# Fitting a nanobody to L-dopachrome isomerase

The target, a eukaryotic L-dopachrome isomerase: MPYVEIKTNVQVQDHKQFIKELSSYSADALNKPMTYICVSLQDNLTMLFNDTDDPAYIANVTSIGLDTETIKKLSKEFSEFLEKELKVPNDRGYIFFHDPGRANVAWKGNTFG

The starting nanobody (VHH): QVQLVESGGGLVQAGDSLRLSCAASGLTFSNYFMGWFRQAPGREREFVASIGPYGFTFYGTDSVKGRFAISRDNAKNTMYLQMNSLKPEDTAVYYCAARNLYTESEEYSYWGQGTQVTVSS

Computed backbone of the complex, before any changes:
């Protein structure tokens, strides 16, 4: 069920390539089958970080079963991935991790809970 | 046809190191999660470690964490398990396994024949 969302003021040159890479990377990082991975990108946003419009991002990583140890590991790995793919230093973006709980996610008309 | 061939097993003393290899053929290696499992006689098969196409690693128990290191070389279609500080309890047949990143199942679908690791005290 993972959902990974990227919002950035950077213009991504190849949107299709970016979301394909993000999707396969997320499946590996979250240890989930590709069939459950949903990714999205919003680029060219108006964004201010530390009172400047230099390159920046916000990332949301939503997955059932995220624990503290996994989040610590993922924070490093996703930061490196985003720095590589967006050319944004890792001090100019936040990554939010959320475990919504099985009862709070619906797919095919049912919850996972 | 998909083939997974383990090598590097053997008889060693407690405290020694071994490096297991798994050579894969007949698959697009970069699309696969690779894993090591082990089975001692009369015991259930046990997950040891896995590594995904982007290099994310997962380990089964605390007893192997810190002593074993899984790695892969996509150019050689090969996965490795570096086993340090071996204990008699690590004695088992070690199996290489693979599952496709793009399948709906989390179950491993391809398995090697196994390589014996024996650790004497």
């Amino acid at each position: 069920m993972p959902y990974v969302e990227i919002k950035t003021n950077v213009q991504v040159q190849d949107h299709k390539q970016f979301i394909k890479e993000l999707s396969s990377y997320s499946a590996d990082a979250l240890n989930k089958p590709m069939t459950y991975i949903c990714v999205s990108l919003q680029d060219n946003l108006t964004m201010l970080f530390n009172d400047t419009d230099d390159p920046a991002y916000i990332a949301n990583v939503t997955s059932i079963g995220l624990d503290t140890e996994t989040i610590k590991k993922l924070s490093k790995e996703f930061s490196e991935f985003l720095e590589k793919e967006l050319k944004v230093p890792n001090d100019r973006g936040y990554i939010f991790f959320h475990d919504p709980g099985r009862a709070n996610v619906a797919w095919k008309g049912n919850t996972f809970g | 046809q998909v083939q997974l061939v383990e090598s590097g097993g053997g008889l060693v003393q407690a405290g020694d190191s071994l490096r297991l290899s798994c050579a894969a053929s007949g698959l697009t290696f970069s699309n696969y999660f690779m894993g090591w499992f082990r089975q001692a006689p009369g015991r259930e098969r046990e997950f040891v470690a896995s590594i995904g196409p982007y290099g994310f690693t997962f380990y089964g128990t605390d007893s192997v964490k810190g002593r074993f290191a899984i790695s892969r070389d996509n150019a050689k279609n090969t996965m490795y398990l570096q086993m340090n500080s071996l204990k008699p309890e690590d004695t088992a047949v070690y199996y290489c396994a693979a599952r496709n990143l793009y399948t709906e199942s989390e179950e491993y679908s391809y398995w090697g024949q196994g390589t014996q690791v024996t650790v004497s005290s």

The site on the target comprises helical residues Glu21, Ser24, Tyr25, Ala27, Asp28, Ala29, Met34, Thr35, Tyr36, Lys73 and Glu77, plus loop residues Asn31 and Pro33. Numbering runs sequentially along each chain, without an antibody scheme. All structures and binding changes here are computed, not measured in the lab. Each step mutates the parent, the best binder so far.

## CDR2 and the helix around Asp28

Q: Gly52, in the binder's CDR2, only grazes target Asp28. Suppose G52R were introduced. What would happen to binding?

A: It would probably weaken sharply, and no reliable pose emerges. Arginine could in principle pair with aspartate, but a space occupied by glycine may have no room for it.

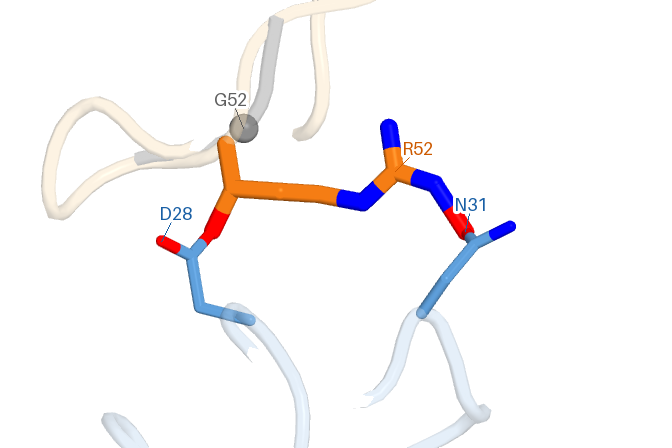
G52R near target Asp28 and Asn31, with the old side chain gray, the new one orange and target residues blue. Only one of the repeated predictions is pictured each time, with dashes for its possible hydrogen bonds; a bond that most other predictions lack is treated as absent in the text.

Q: Next door, binder Pro53 rests against target Asp28. Is the binder improved by P53S?

A: It appears not; predicted binding is far worse, and the complex cannot be modelled with confidence. Proline restricts the backbone, so serine may loosen a loop shape that the interface needs.

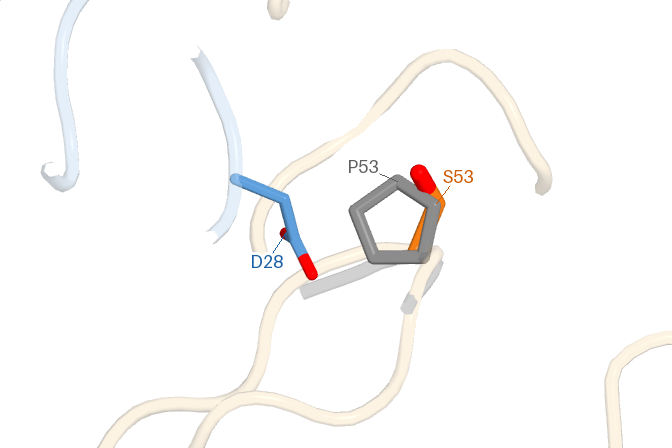
P53S beside target Asp28.

Q: Phe56, also in CDR2, packs against target Tyr25, Asp28, Ala29 and Glu77. If F56L were adopted, would it be worth keeping?

A: Not especially; predicted binding barely changes, and the parent stays. Leucine covers the same four residues, suggesting that an aromatic ring is unnecessary. Elsewhere, binder Tyr54 loses its hydrogen bond to target Ser24, while CDR3 gains backbone hydrogen bonds to target Thr35 and Tyr36 and a salt bridge to Lys32.

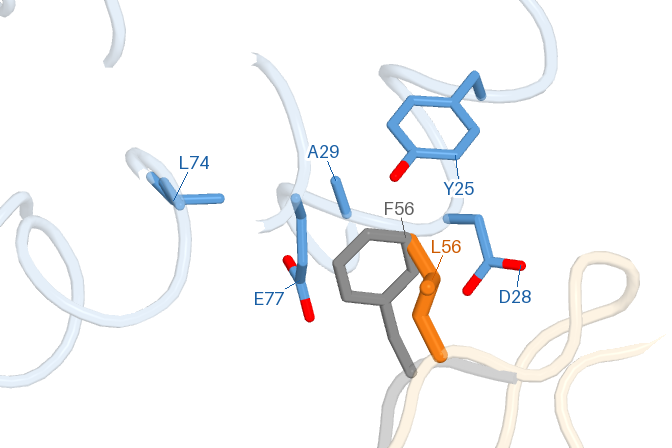
F56L among target Tyr25, Asp28, Ala29, Leu74 and Glu77.

Q: Binder Tyr54 hydrogen-bonds to target Glu21 and Ser24, lies against Ser24, Tyr25 and Asp28, and has a backbone hydrogen bond to Asp28. Is binding preserved, improved or reduced following Y54F?

A: Preserved, by prediction, so the parent stands. The bonds to Glu21 and Ser24 go with the hydroxyl, but the packing and backbone bond remain. The ring seems to matter more than its polar tip.

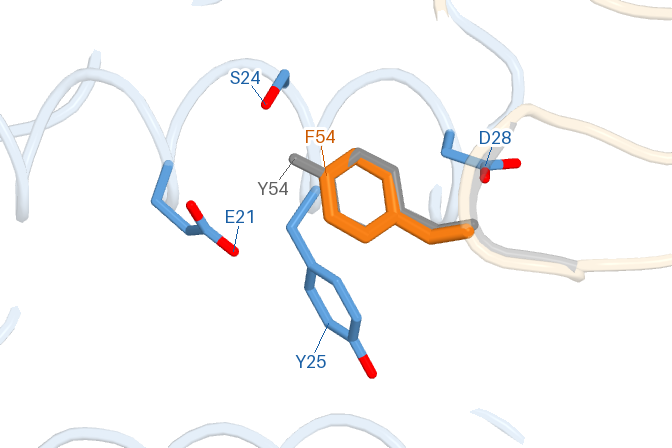
Y54F with target Glu21, Ser24, Tyr25 and Asp28.

## The contact surfaces of CDR2 and CDR3

Q: Tyr102, in the binder's CDR3, leans on target Met34. Suppose Y102F were introduced. How would binding respond?

A: Probably with little change at all, and tyrosine stays. Phenylalanine meets Met34 too, so this nonpolar contact appears to have no need of the hydroxyl.

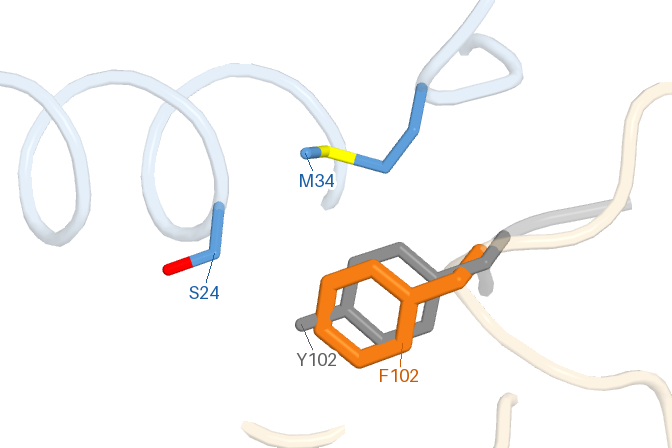
Y102F near target Ser24 and Met34.

Q: Binder Phe56 still covers target Tyr25, Asp28, Ala29 and Glu77. Is the binder improved by F56R?

A: It appears not; predicted binding falls steeply, with no dependable pose. Two of these neighbors are acidic, but leucine's tolerance suggests that the position serves mainly for nonpolar packing, where a charge would be costly to bury.

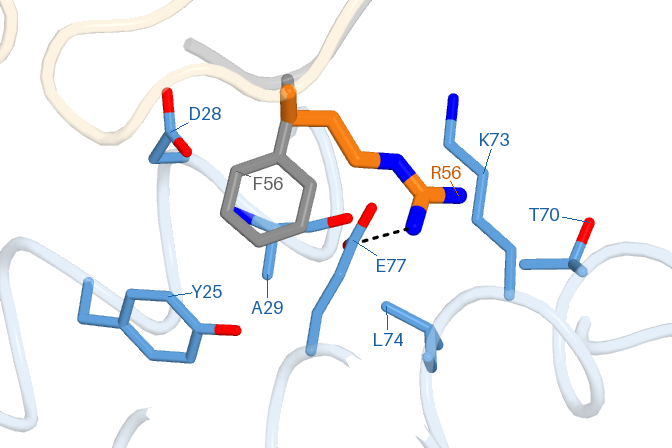
F56R among target Tyr25, Asp28, Ala29, Lys73 and Glu77.

Q: Binder Tyr54 lies along target Ser24, Tyr25 and Asp28 and reaches Glu21. If Y54D were adopted, would it be worth keeping?

A: No, predicted binding declines greatly, and the binder's placement becomes uncertain. Aspartate removes the ring and brings negative charge near Glu21 and Asp28. Either could account for the loss.

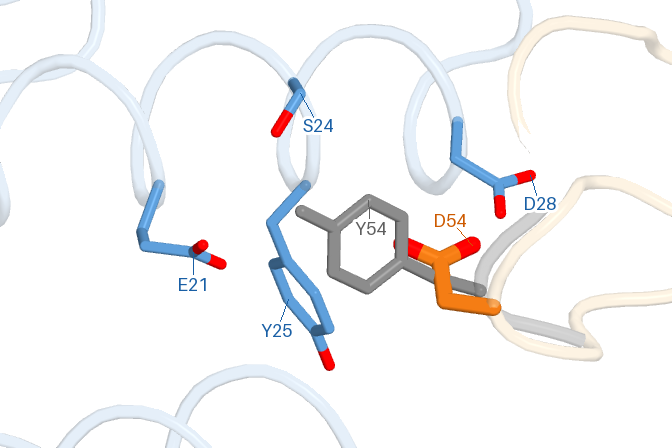
Y54D laid onto the parent's pose, with target Glu21, Ser24, Tyr25 and Asp28.

Q: Thr57, in the binder's CDR2, makes a backbone hydrogen bond to target Lys73. Is binding preserved, improved or reduced following T57K?

A: Preserved in the model, and the parent is retained. Lys57 has no lasting contact with the target, while binder Tyr54 gains packing against target Glu21. The bond to Lys73 seems dispensable.

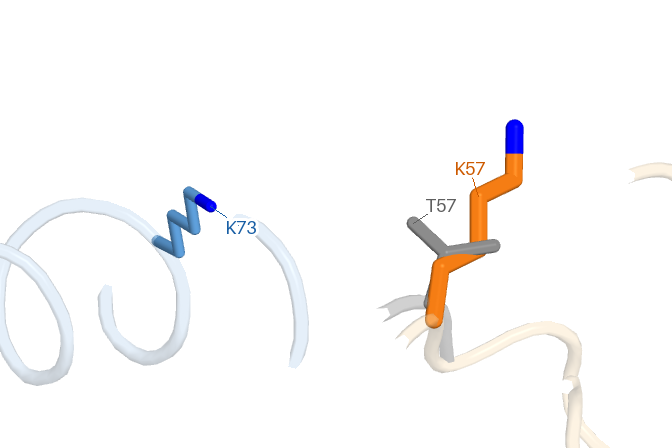
T57K near target Lys73.

Q: Binder Phe56 sits on the patch around target Tyr25 and Ala29, and Arg99 in CDR3 hydrogen-bonds to target Asn31. Suppose F56R/R99P were introduced. What would happen to binding?

A: It would likely weaken greatly, and no trustworthy pose is found. F56R does this by itself, so the pair says little about position 99, except that proline offers no rescue.

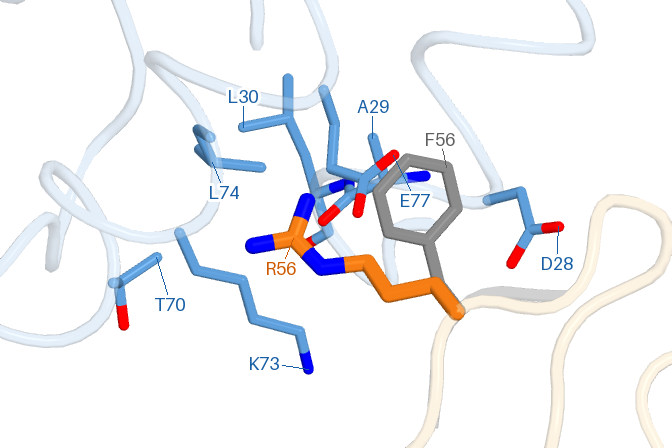
F56R laid onto the parent's pose, with target Asp28, Ala29, Lys73 and Glu77.

Q: Binder Tyr54 contacts target Glu21, Ser24, Tyr25 and Asp28. Leu101 in CDR3 packs against target Met34, and their backbones share a hydrogen bond. Is the binder improved by Y54W/L101R?

A: It appears so; predicted binding improves, and this becomes the parent. Trp54 keeps tyrosine's contacts except the bond to Glu21. Arg101 keeps both Met34 contacts, adds hydrogen bonds to the side chain and backbone of Ser24, and forms a salt bridge with Asp28.

Elsewhere, CDR3 gains the links to target Thr35, Tyr36 and Lys32 seen with F56L, while binder Gly55 loses its backbone bond to Asp28 and binder Glu104 stops packing on Thr35. A broader ring and a longer polar reach could each help, and this step cannot divide the credit.

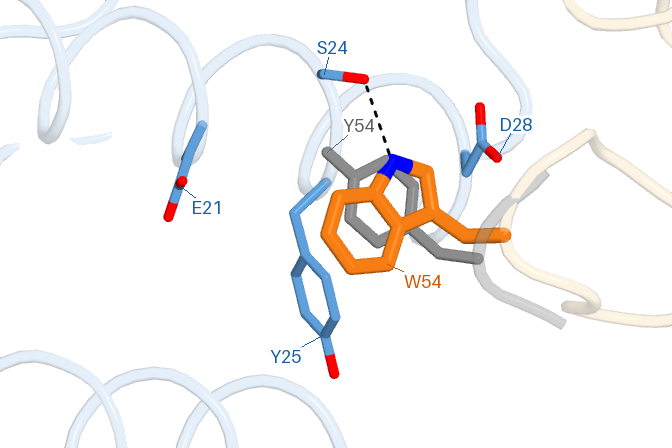
Y54W with target Glu21, Ser24, Tyr25 and Asp28.

## CDR1 and the margins of the site

Q: Ser50, in the binder's CDR2, brushes target Asn31, and binder Tyr102 rests on target Met34. If S50G/Y102K were adopted, would it be worth keeping?

A: No, predicted binding declines. Gly50 makes no steady contact, and Lys102 still meets Met34. Binder Trp54 gains packing on target Phe81, but CDR3 loses its new links to Thr35, Tyr36 and Lys32. Lysine may cover Met34 less well than a ring, or glycine may loosen CDR2; neither is tested alone.

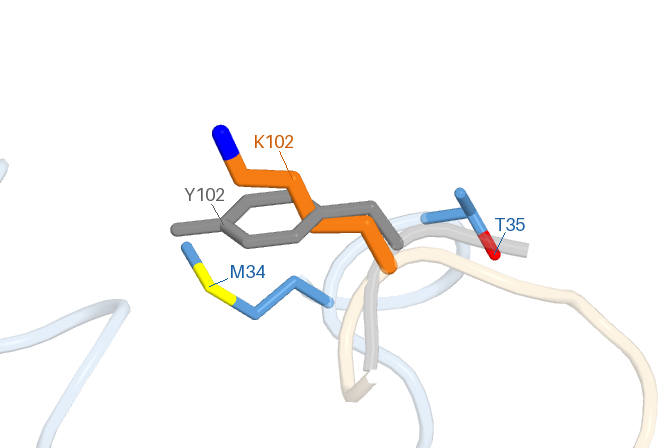
Y102K near target Met34 and Thr35.

Q: Ser30, in the binder's CDR1, has no regular contact with the target. Is binding preserved, improved or reduced following S30D?

A: Preserved, as modelled, and serine stays. Asp30 also remains clear of the target, probably too distant for its charge to matter.

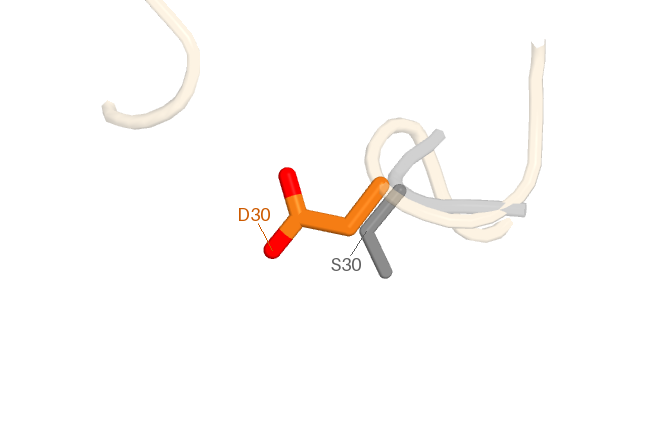
S30D, with no target residue close enough to be drawn.

Q: In the present parent, CDR1's Phe33 packs against target Asp28, Asn31 and Lys32. Suppose F33I were introduced. What would happen to binding?

A: It would likely improve, and the mutation is carried forward. Ile33 only skims Asp28. Binder Trp54 now reaches target Phe81, and Gly55 recovers its backbone bond to Asp28, while Arg101 loses its salt bridge and CDR3 its backbone bonds to Thr35 and Tyr36. The smaller side chain may let CDR2 settle more snugly, though these mixed changes do not clearly explain the gain.

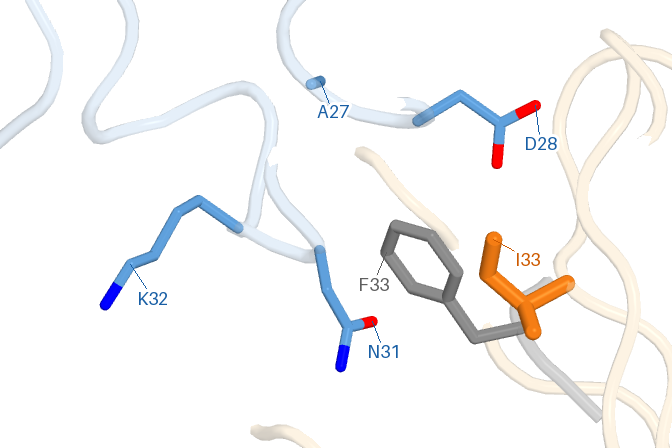
F33I near target Ala27, Asp28, Asn31 and Lys32.

## The stretch from Ser24 to Met34

Q: In the binder's CDR2, Gly52 grazes target Asp28 and Phe58 packs against target Asn31. Is the binder improved by G52A/F58Y?

A: It appears not; predicted binding is much worse. Ala52 presses on Asp28, and Tyr58 hydrogen-bonds to that residue's backbone while still meeting Asn31. Binder Arg101 regains its salt bridge, but Gly55 loses its bond to Asp28 and Trp54 leaves Phe81. Crowding at position 52 would fit the G52R result too, although F58Y cannot be ruled out.

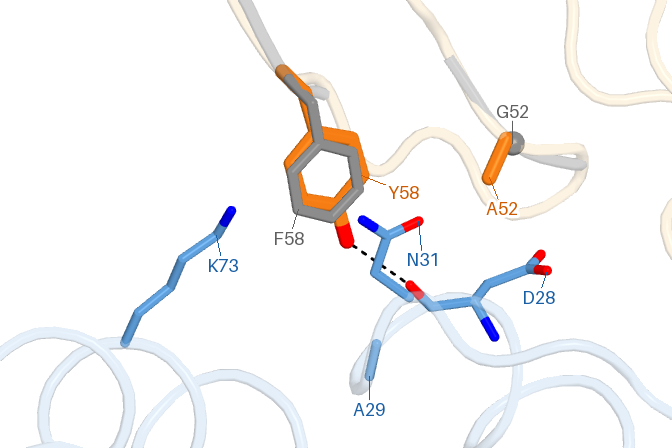
G52A/F58Y with target Asp28, Ala29, Asn31 and Lys73.

Q: Binder Arg101 hydrogen-bonds to target Ser24 and holds Met34 through packing and a backbone bond. If R101G were adopted, would it be worth keeping?

A: No, predicted binding drops sharply. Gly101 keeps only a faint touch on Met34, and new packing of binder Pro53 on target Asp28 does not compensate. Glycine removes the side chain and probably makes the backbone too mobile to hold its bond.

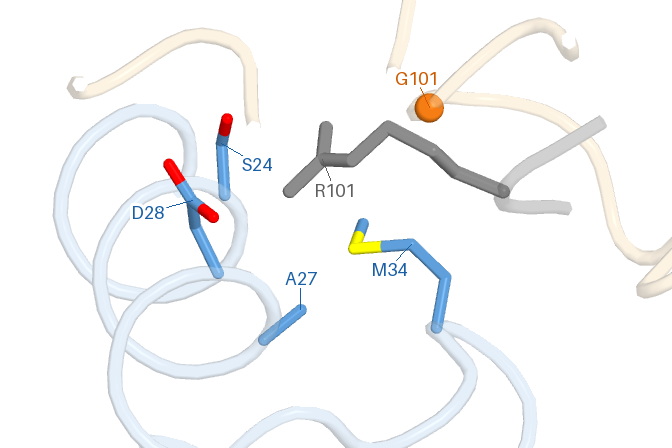
R101G near target Ser24, Ala27, Asp28 and Met34.

Q: Binder Phe56 continues to pack against target Tyr25, Asp28, Ala29 and Glu77. Is binding preserved, improved or reduced following F56M?

A: Improved, by prediction, and this is the new parent. Met56 touches the same four residues, and binder Trp54 loses its contact with target Phe81, so the contacts alone do not explain it. Methionine is nonpolar like phenylalanine and leucine, but unbranched and flexible, and may mold better to the patch. Leucine, however, was tested in an earlier parent.

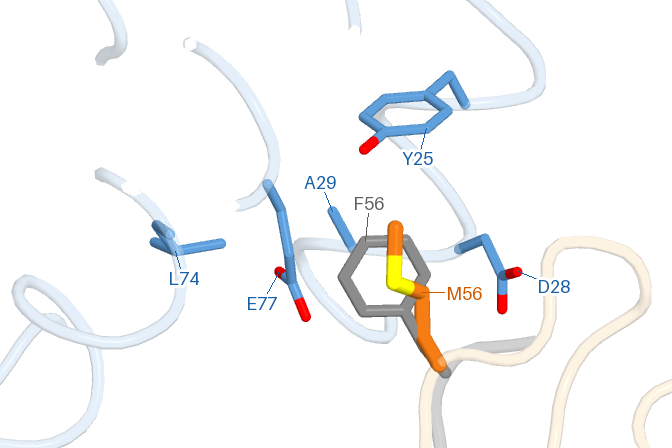
F56M among target Tyr25, Asp28, Ala29, Leu74 and Glu77.

Q: Glu106, in the binder's CDR3, lies against target Pro33. Suppose E106N were introduced. How would binding respond?

A: Probably very little, and glutamate stays. The shorter Asn106 hardly reaches Pro33, suggesting that neither this contact nor the charge contributes much.

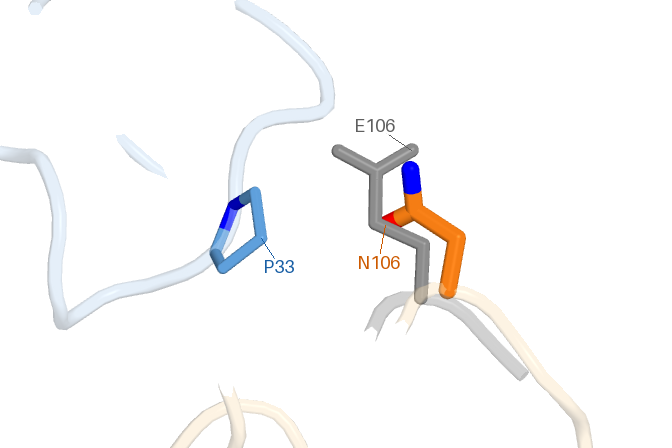
E106N beside target Pro33.

Q: Binder Arg101 still links target Ser24 and Met34. Is the binder improved by R101P?

A: It appears not; predicted binding worsens, and arginine stays. Pro101 keeps the backbone bond to Met34 but loses the packing and the Ser24 bonds, and binder Arg99 lets go of target Asn31. The surviving backbone bond may be why proline costs less than glycine did in the previous parent.

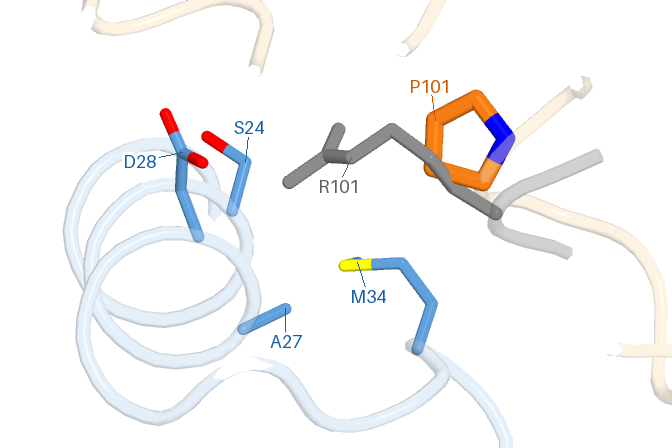
R101P near target Ser24, Ala27, Asp28 and Met34.

## What the target wants from a binder

The best design carries F33I/Y54W/F56M/L101R: QVQLVESGGGLVQAGDSLRLSCAASGLTFSNYIMGWFRQAPGREREFVASIGPWGMTFYGTDSVKGRFAISRDNAKNTMYLQMNSLKPEDTAVYYCAARNRYTESEEYSYWGQGTQVTVSS

It is predicted to bind far better than the start, with a confidently modelled interface.

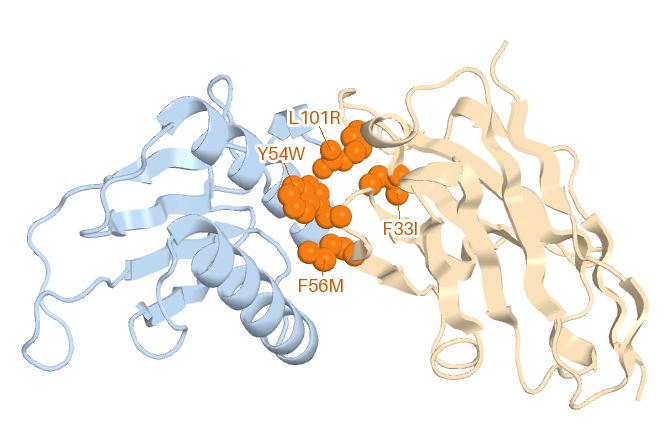
The final complex, with the target pale blue, the binder pale orange and side chains that differ from the start as orange spheres.

The predictions favor an interface carried by binder positions 54, 56 and 101. Position 54 suits an aromatic ring along target Ser24, Tyr25 and Asp28; tryptophan comes in only together with Arg101. Position 56 suits a nonpolar side chain, with methionine the favored choice. Position 101 suits a long side chain that packs on target Met34 while the backbones pair, and arginine also reaches Ser24.

Around this core, the models favor keeping binder Gly52 and Pro53, and prefer isoleucine to phenylalanine at 33. Either tyrosine or phenylalanine serves at 102. Binder Phe58 and Arg99 contact target Asn31, but neither is changed alone. Positions 30, 57 and 106 tolerate the substitutions tried.

The predictions argue against bulk at 52, serine at 53, aspartate at 54, arginine at 56, and glycine or proline at 101. A nearby acidic target residue is not reason enough to add arginine, and a variant that gains contacts can still be predicted to bind less well.